The binder covers an exposed strand of ecotin from Rickettsia, along with the neighbouring strands and loops, a surface of hydrophobic side chains interspersed with charged ones. It is a 65-residue minibinder that pairs its third strand with the target's strand and lays its second helix alongside.

Target sequence: MQNLLSLFIIFFCLNTYSNPMPLGLELNKTTNIDLTKKYKIINKEPNYWQGYNYYIEPNEKTISKALVICNDFNVIEAVILKINIV

Starting binder sequence: DLYIRQVGGFILISFPKSKGSKKLLEEYMKTLPPRAQEAFRKALEMAEEDDDPDTLIEAYAYLPN

Predicted complex (target, then binder):
Amino acid sequence: MQNLLSLFIIFFCLNTYSNPMPLGLELNKTTNIDLTKKYKIINKEPNYWQGYNYYIEPNEKTISKALVICNDFNVIEAVILKINIV
Amino acid sequence: DLYIRQVGGFILISFPKSKGSKKLLEEYMKTLPPRAQEAFRKALEMAEEDDDPDTLIEAYAYLPN
């Protein structure tokens, strides 16, 4: 028999939004290790938050540029895509 | 047109290259934490790198507490 707290936890999990996964990269979860396994790193630069920004080679024809911003724990916090809409 | 959607602790911004979109985004950024502002400043830089009018910038950012 589940108590009320257990039911609340299950309900909360069902109603949470999944993290965005641009280019299969899950924000606040995917690390630079997984990033470098999946994509070629074109350029790497430090950012002001003691992490690194990675310019990657996108595997999508319509995406001309992709920038991935990691925090000081090497976790992806942002993904920025330049998309050709022709 | 500038499109902004915020869900939970995440934000999606989608904008075409235009002067109107830049100004609107810069004003919206003032409401965000500094880390989110840095991410979207990089997005604006990427939009200004060329004169191609047929480009769209999509930016996804985590909004830490």
């Amino acid at each position: 028999m589940q108590n009320l707290l257990s039911l609340f936890i299950i309900f909360f999990c069902l109603n949470t939004y999944s993290n965005p996964m641009p280019l299969g990269l899950e924000l606040n979860k995917t690390t630079n290790i997984d990033l470098t396994k999946k994509y070629k790193i074109i350029n790497k630069e430090p950012n002001y938050w003691q992490g690194y920004n990675y310019y990657i080679e996108p595997n999508e024809k319509t995406i001309s540029k992709a920038l991935v911003i990691c925090n000081d724990f090497n976790v992806i916090e942002a993904v920025i895509l330049k998309i050709n809409i022709v | 047109d500038l499109y902004i959607r915020q869900v939970g602790g995440f934000i999606l911004i989608s904008f075409p290259k235009s002067k109107g979109s830049k100004k609107l985004l810069e004003e919206y950024m003032k409401t965000l934490p500094p880390r989110a502002q840095e991410a979207f400043r990089k997005a604006l830089e990427m939009a200004e790198e060329d004169d191609d009018p047929d480009t769209l910038i999509e930016a996804y950012a985590y909004l830490p507490n």

The structures and all effects on binding are a computational model's estimates, plausible but unmeasured. Each variant carries one or more swaps in the binder and is compared with the parent, the best design up to that point.

What happens with p.Leu56Arg + p.Ile57Thr + p.Tyr60Met? The variant is a much poorer predicted binder, and the model cannot place it reliably. In the parent, these third-strand residues lie against the target: Leu56 on Ile85, Ile57 on Lys82, and Tyr60 on Pro22 and Leu27. Putting charge and polarity into those contacts while removing a ring may be too much, though no single swap can be blamed.

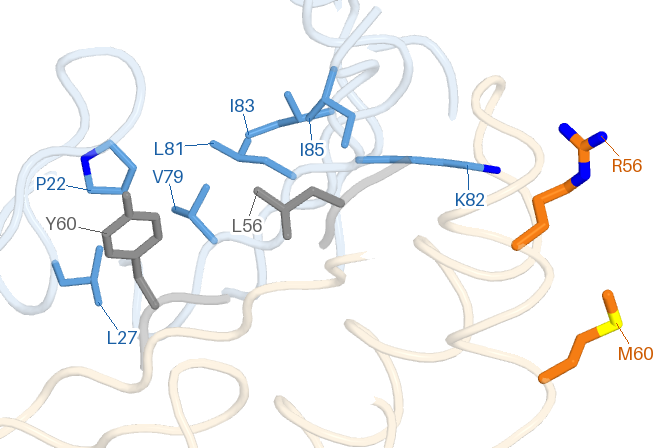
The swaps p.Tyr60Met and p.Leu56Arg, laid onto the parent's pose near target Pro22, Leu27, Ile83 and Ile85, with old side chains gray, new ones orange and target residues blue. Each close-up shows one of several predicted models, with close polar atoms joined by dashes; a bond that most other predictions lack is treated as absent in the text.

How does p.Leu56Phe + p.Ile57Val + p.Tyr60His fare? It is an about equally good predicted binder. Phe56 adds contact with target Ile83, while the smaller Val57 lets go of target Lys82, and His60 keeps target Pro22 but loses Leu27. The backbone hydrogen bonds from binder positions 56 and 60 survive, and gains and losses may roughly cancel.

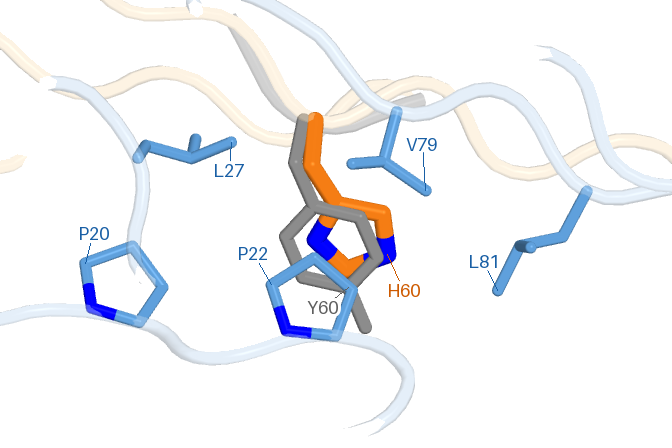
The swap p.Tyr60His, with target Pro20, Pro22, Leu27, Val79 and Leu81.

What does p.Tyr62Arg do? This swap yields a better predicted binder and is carried forward. At the end of the binder's third strand, Tyr62 rested against target Asn28 and Glu77. Arginine keeps the backbone hydrogen bond to Glu77 and adds a salt bridge to it, plus a hydrogen bond to Asn28. A long, positive side chain appears to suit this polar, acidic spot.

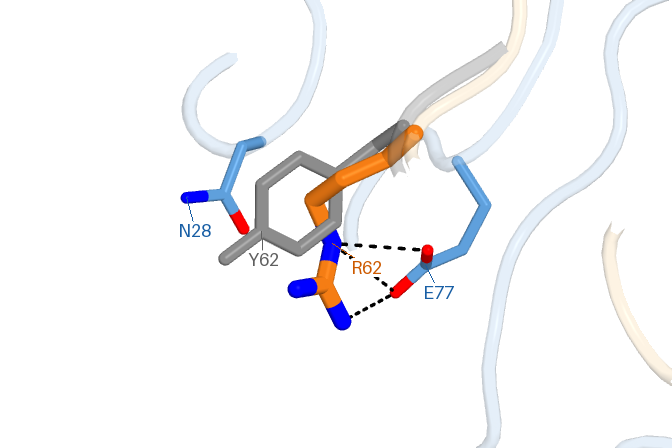
The swap p.Tyr62Arg, with target Asn28 and Glu77.

What comes of p.Glu38Ile + p.Ala39Gly + p.Asp54His? The result is a poorer predicted binder. On the binder's second helix, Ile38 meets target Tyr48 and Trp49 as the glutamate did, and Gly39, like the alanine, only grazes the target. In the following loop, His54 keeps a backbone hydrogen bond to target Ile85 but loses contact with Val86. Glycine and branched isoleucine could also weaken the helix.

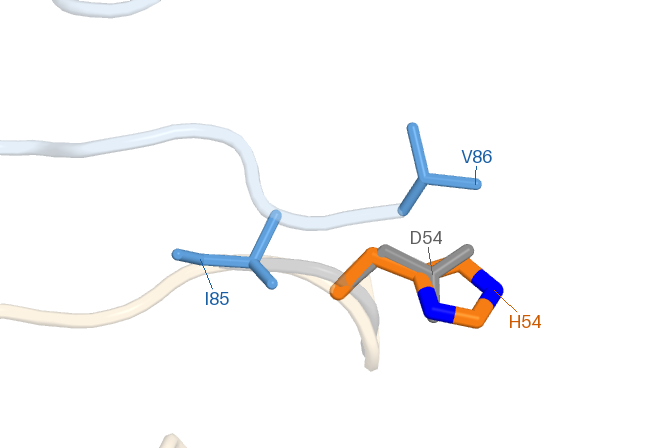
The swap p.Asp54His, with target Ile85 and Val86.

What is the effect of p.Leu56Ser? The variant is a comparable predicted binder, and the parent stays. Serine preserves the backbone hydrogen bond to target Ile83 and still touches Ile85, although binder Arg62 loses its hydrogen bond to target Asn28. A large hydrophobic side chain seems dispensable at position 56.

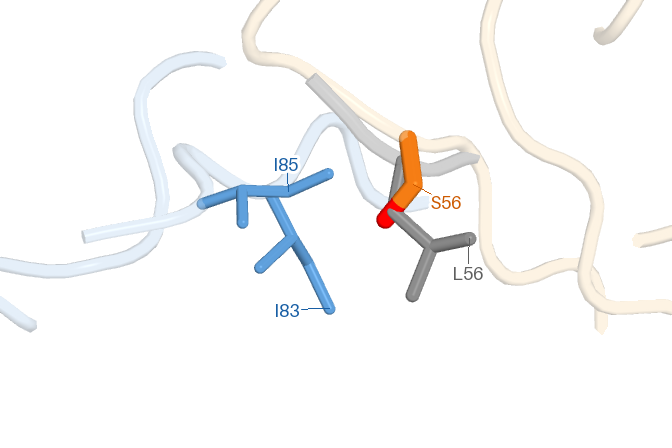
The swap p.Leu56Ser, with target Ile83 and Ile85.

Where does p.Leu56Ile + p.Ile57Trp + p.Ala59Gly lead? It gives a better predicted binder, which becomes the parent. Ile56 keeps leucine's contacts, Trp57 takes over against target Lys82, and Gly59 largely gives up alanine's contact with target Ile80. Nearby, binder Lys42 reaches that Ile80, and binder Asp50 adds a salt bridge to target Lys65, while binder Met46 and Glu49 lose some contact with the target lysines. A broad ring suits lysine's long chain, but the gain belongs to the three swaps together.

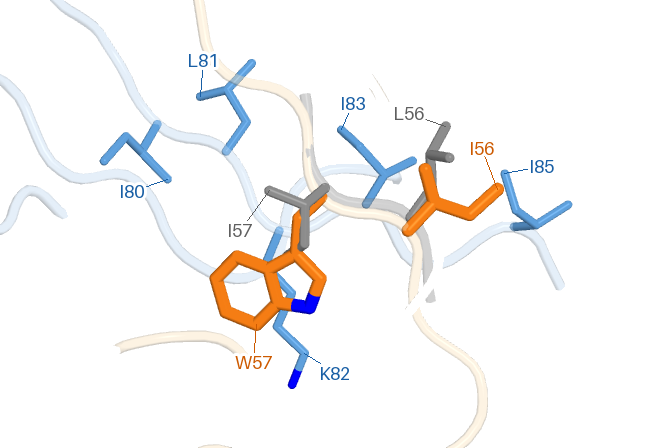
The swaps p.Leu56Ile and p.Ile57Trp, with target Ile80, Leu81, Lys82, Ile83 and Ile85.

What follows from p.Glu38Arg + p.Lys42Arg + p.Ile56Asp? This is a far poorer predicted binder, with no dependable placement on the target. In the parent, Glu38 leans on target Tyr48 and Trp49, and Lys42 forms a salt bridge to target Glu45 and a hydrogen bond to target Tyr55 while lying across Leu67 and Ile80. Arginine may fit that site badly, or Asp56 may be unwelcome beside the target's hydrophobic Ile85.

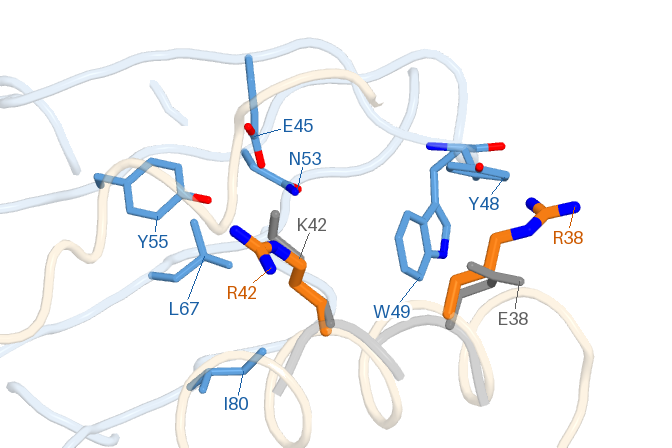
The swaps p.Lys42Arg and p.Glu38Arg, laid onto the parent's pose near target Glu45, Tyr48, Trp49, Tyr55, Leu67 and Ile80.

How does p.Ile56Ser + p.Glu58Ile + p.Gly59Leu compare? As a predicted binder, it is on a par with the parent. Ser56 and Ile58 retain their backbone hydrogen bonds to target Ile83 and Leu81, respectively. Leu59 now meets target Ile80, as does binder Trp57, but the added hydrophobic contact brings no net gain in this combination.

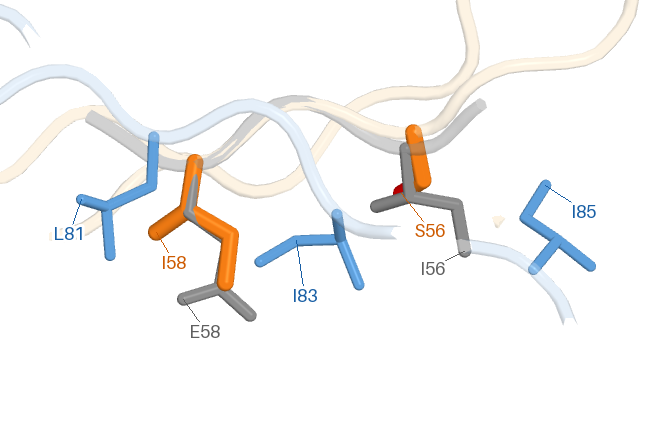
The swaps p.Glu58Ile and p.Ile56Ser, with target Leu81, Ile83 and Ile85.

What about p.Arg35Tyr + p.Asp52Glu + p.Ile56Phe? These swaps make a much poorer predicted binder. Tyr35, on the second helix, extends from target Trp49 to Asn71 and Glu77; Glu52 keeps the loop's salt bridge to target Lys82; and Phe56 adds contact with target Ile83. However, binder Lys42 and Met46 both leave target Ile80, and Lys42 loses its hydrogen bond to target Tyr55. A less well seated helix may outweigh the new contacts.

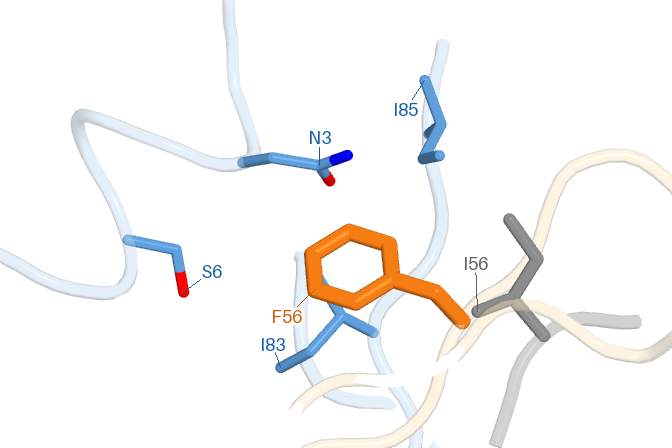
The swap p.Ile56Phe, with target Asn3, Ser6, Ile83 and Ile85.

How does the binder respond to p.Glu38Leu + p.Asp50Glu + p.Thr55Tyr? It becomes a poorer predicted binder. Leu38 stays on target Tyr48 and Trp49, and Glu50 keeps the salt bridges to target Lys65 and Lys82. The binder's new Tyr55 reaches beyond Lys82 to target Ile83 and Asn84, hydrogen-bonding to the latter. Meanwhile binder Met46 slips off target Ile80 and binder Asp52 lies less closely against Lys82, which suggests that the bulkier loop disturbs its surroundings.

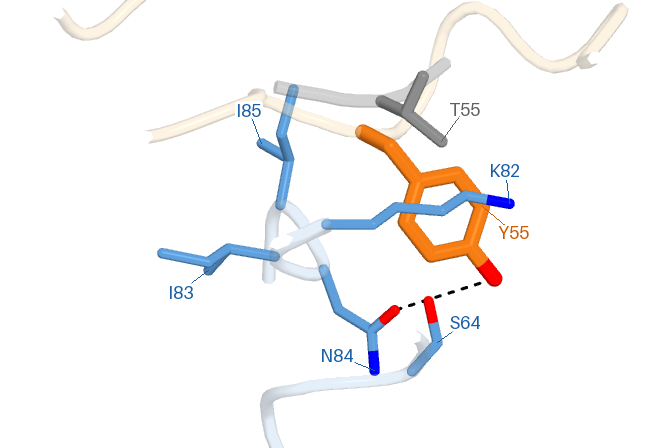
The swap p.Thr55Tyr, with target Ser64, Lys82, Ile83, Asn84 and Ile85.

What does p.Phe10Tyr + p.Lys42Arg + p.Glu58Tyr bring? The outcome is a far poorer predicted binder. On the binder's second strand, Tyr10 gains a hydrogen bond to target Asn19 but loses phenylalanine's contact with Asn28, while Tyr58 repeats glutamate's contacts. Arg42 keeps lysine's polar links to target Glu45 and Tyr55, yet both it and binder Met46 lose target Ile80. Preserving the charge may not preserve the fit, although the arginine's effect is not isolated.

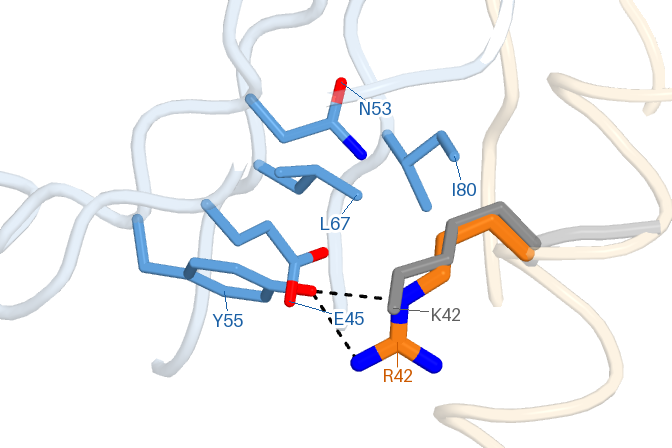
The swap p.Lys42Arg, with target Glu45, Asn53, Tyr55, Leu67 and Ile80.

What is the result of p.Met29Glu + p.Thr55Val + p.Ile56Ser? The variant is a much poorer predicted binder, and its position on the target is uncertain. Ser56 was tolerated earlier, so suspicion falls on the other swaps or the combination. Binder Thr55 lay against target Lys82, whereas Met29, in the first helix, had no lasting target contact. A charge there might unsettle the binder's own fold.

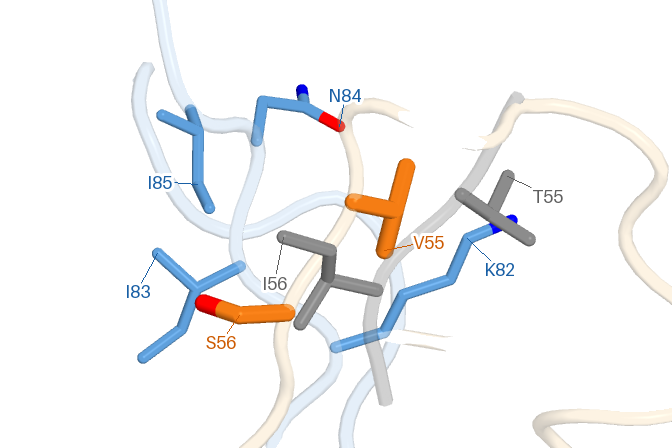
The swaps p.Ile56Ser and p.Thr55Val, with target Lys82, Ile83, Asn84 and Ile85.

What happens with p.Asp54Asn? It is neither a better nor a poorer predicted binder. In this parent, the loop's Asp54 has no persistent contact with the target, and asparagine merely brushes target Ile85. Binder Asp52 loses some contact with target Lys82, but the charge at position 54 appears to matter little.

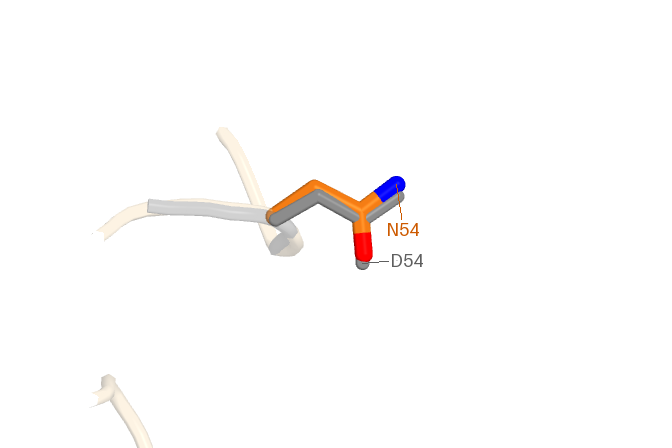
The swap p.Asp54Asn, with no target residue near enough to be drawn.

How does p.Arg35Tyr + p.Lys42Asn + p.Met46Trp turn out? A far poorer predicted binder emerges. Tyr35 touches target Trp49 as arginine did, and Trp46 spreads beyond target Leu67 and Ile80 to Tyr55, Lys65 and Ala66. The short, neutral Asn42 only skims target Asn53, giving up lysine's salt bridge, hydrogen bond and hydrophobic contacts. That loss is a plausible cause, though the larger rings may contribute.

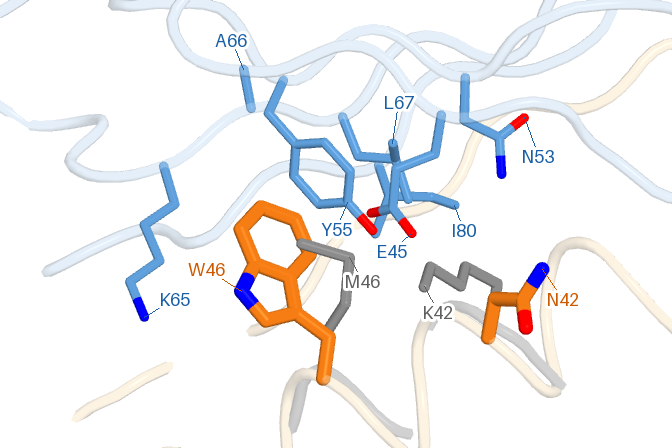
The swaps p.Met46Trp and p.Lys42Asn, with target Glu45, Asn53, Tyr55, Lys65, Leu67 and Ile80.

What does p.Glu58Ile do by itself? The variant is a similar predicted binder. Like glutamate, isoleucine lies against target Ile83 and makes the backbone hydrogen bond to Leu81. Making this strand position hydrophobic seems to add nothing to the pairing.

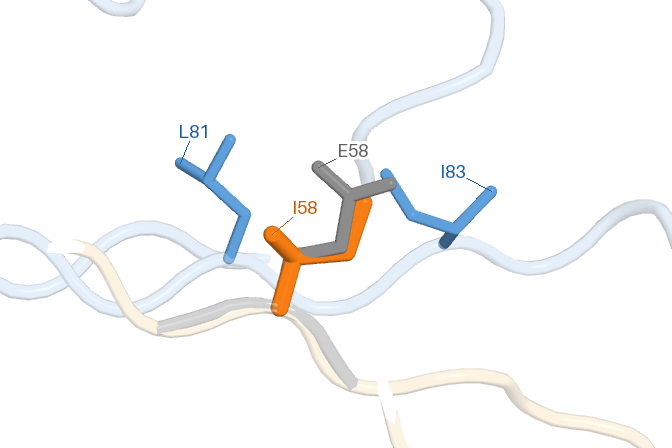
The swap p.Glu58Ile, with target Leu81 and Ile83.

What comes of p.Asp50Leu + p.Ile56Val + p.Ala61Gly? This one is a much poorer predicted binder, for which the model finds no trustworthy arrangement. Leucine cannot form the salt bridges that binder Asp50 made with target Lys65 and Lys82. Val56 is a modest trim beside target Ile85, and Ala61 hardly met the target, but another glycine could loosen the third strand. The lost charge and the added flexibility are both candidates.

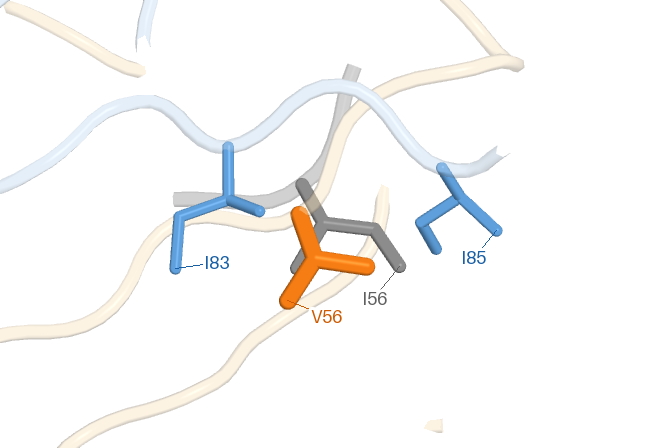
The swap p.Ile56Val, with target Ile83 and Ile85.

How does p.Glu38Ala fare? It leaves an about equally good predicted binder. Alanine still touches target Trp49 but no longer reaches Tyr48. Neither that contact nor the negative charge seems essential, and alanine is well suited to a helix.

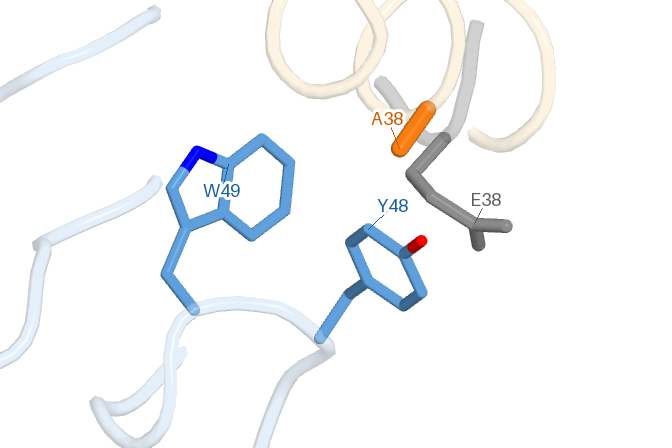
The swap p.Glu38Ala, with target Tyr48 and Trp49.

What is the effect of p.Asp1Gly + p.Glu38Ala + p.Trp57Tyr? The variant matches the parent as a predicted binder. Binder position 1 stays clear of the target, Ala38 again touches target Trp49, and Tyr57 replaces tryptophan against target Lys82, suggesting that either ring can serve. Binder Asp50 loses its salt bridge to target Lys65 and binder Lys42 leaves target Ile80, while binder Asp54 gains a backbone hydrogen bond to target Ile85.

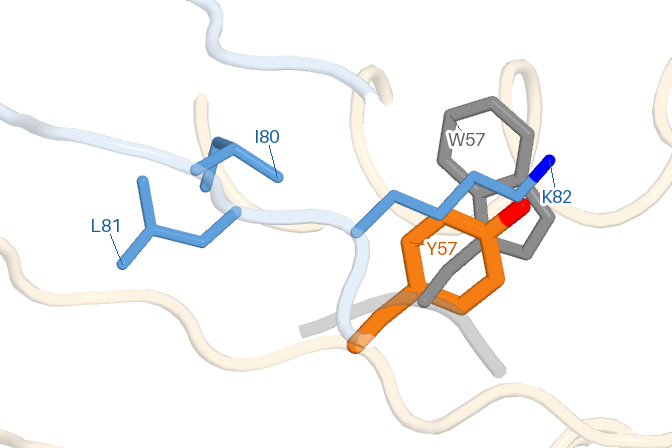
The swap p.Trp57Tyr, with target Ile80, Leu81 and Lys82.

Where does p.Glu38Ile + p.Thr55Tyr + p.Ile56Tyr lead? It produces a far poorer predicted binder. Ile38 keeps contact with target Tyr48 and Trp49, and binder Tyr55 stays on target Lys82, but Tyr56 trades target Ile85 for Ile83. Binder Trp57 gains contact with target Ile80 and Leu81 as binder Lys42 and Met46 both lose Ile80. The adjacent new rings may shift the strand at the helix's expense.

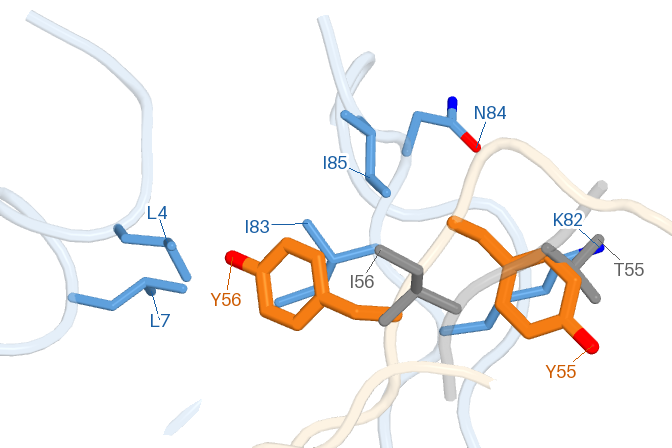
The swaps p.Ile56Tyr and p.Thr55Tyr, with target Leu4, Leu7, Lys82, Ile83, Asn84 and Ile85.

The best design overall carries p.Leu56Ile + p.Ile57Trp + p.Ala59Gly + p.Tyr62Arg. It is a far better predicted binder than the starting design, and its interface is modelled with confidence.

Final binder sequence: DLYIRQVGGFILISFPKSKGSKKLLEEYMKTLPPRAQEAFRKALEMAEEDDDPDTIWEGYARLPN

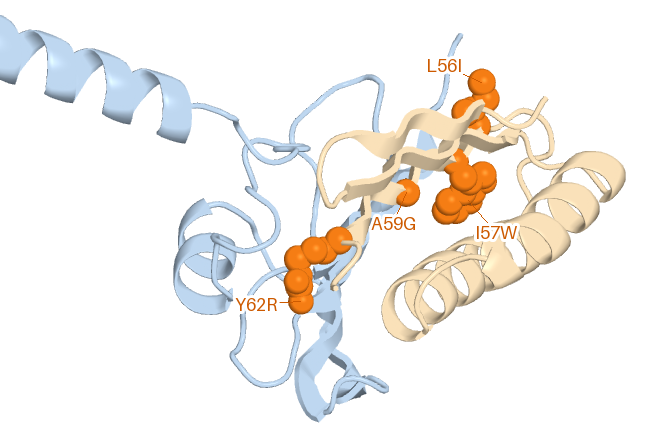
The whole final complex, with the target pale blue, the binder pale orange and the side chains that differ from the start as orange spheres.

The predictions favor a binder whose strand pairs through backbone hydrogen bonds from positions 56, 58, 60 and 62 to target Ile83, Leu81, Val79 and Glu77. The clearest side-chain preference is arginine at 62, facing target Glu77 and Asn28. Binder Phe10 and Tyr60 cover the patch around target Pro20 and Leu27, and tryptophan or tyrosine at 57 lies against target Lys82. An acidic loop, with Asp50 and Asp52, complements target Lys65 and Lys82.

On the helix, the predictions favor keeping Lys42, which combines a salt bridge to target Glu45 with hydrophobic contact, and Met46 over target Leu67 and Ile80. Every variant seen to lose the contact between Met46 and Ile80 is a poorer predicted binder. There is room for alanine at binder position 38, asparagine at 54, serine at 56 and isoleucine at 58, though none brings a gain.

The changes to avoid are less certain, because each came with other swaps: replacing binder Lys42 or Thr55, removing the charge at 50, or putting tyrosine at 35, a large hydrophobic residue at 38 or a charged one at 56. Above all, the predictions favor matched charges and a helix that stays seated on target Ile80 over extra bulk at the edges of the interface.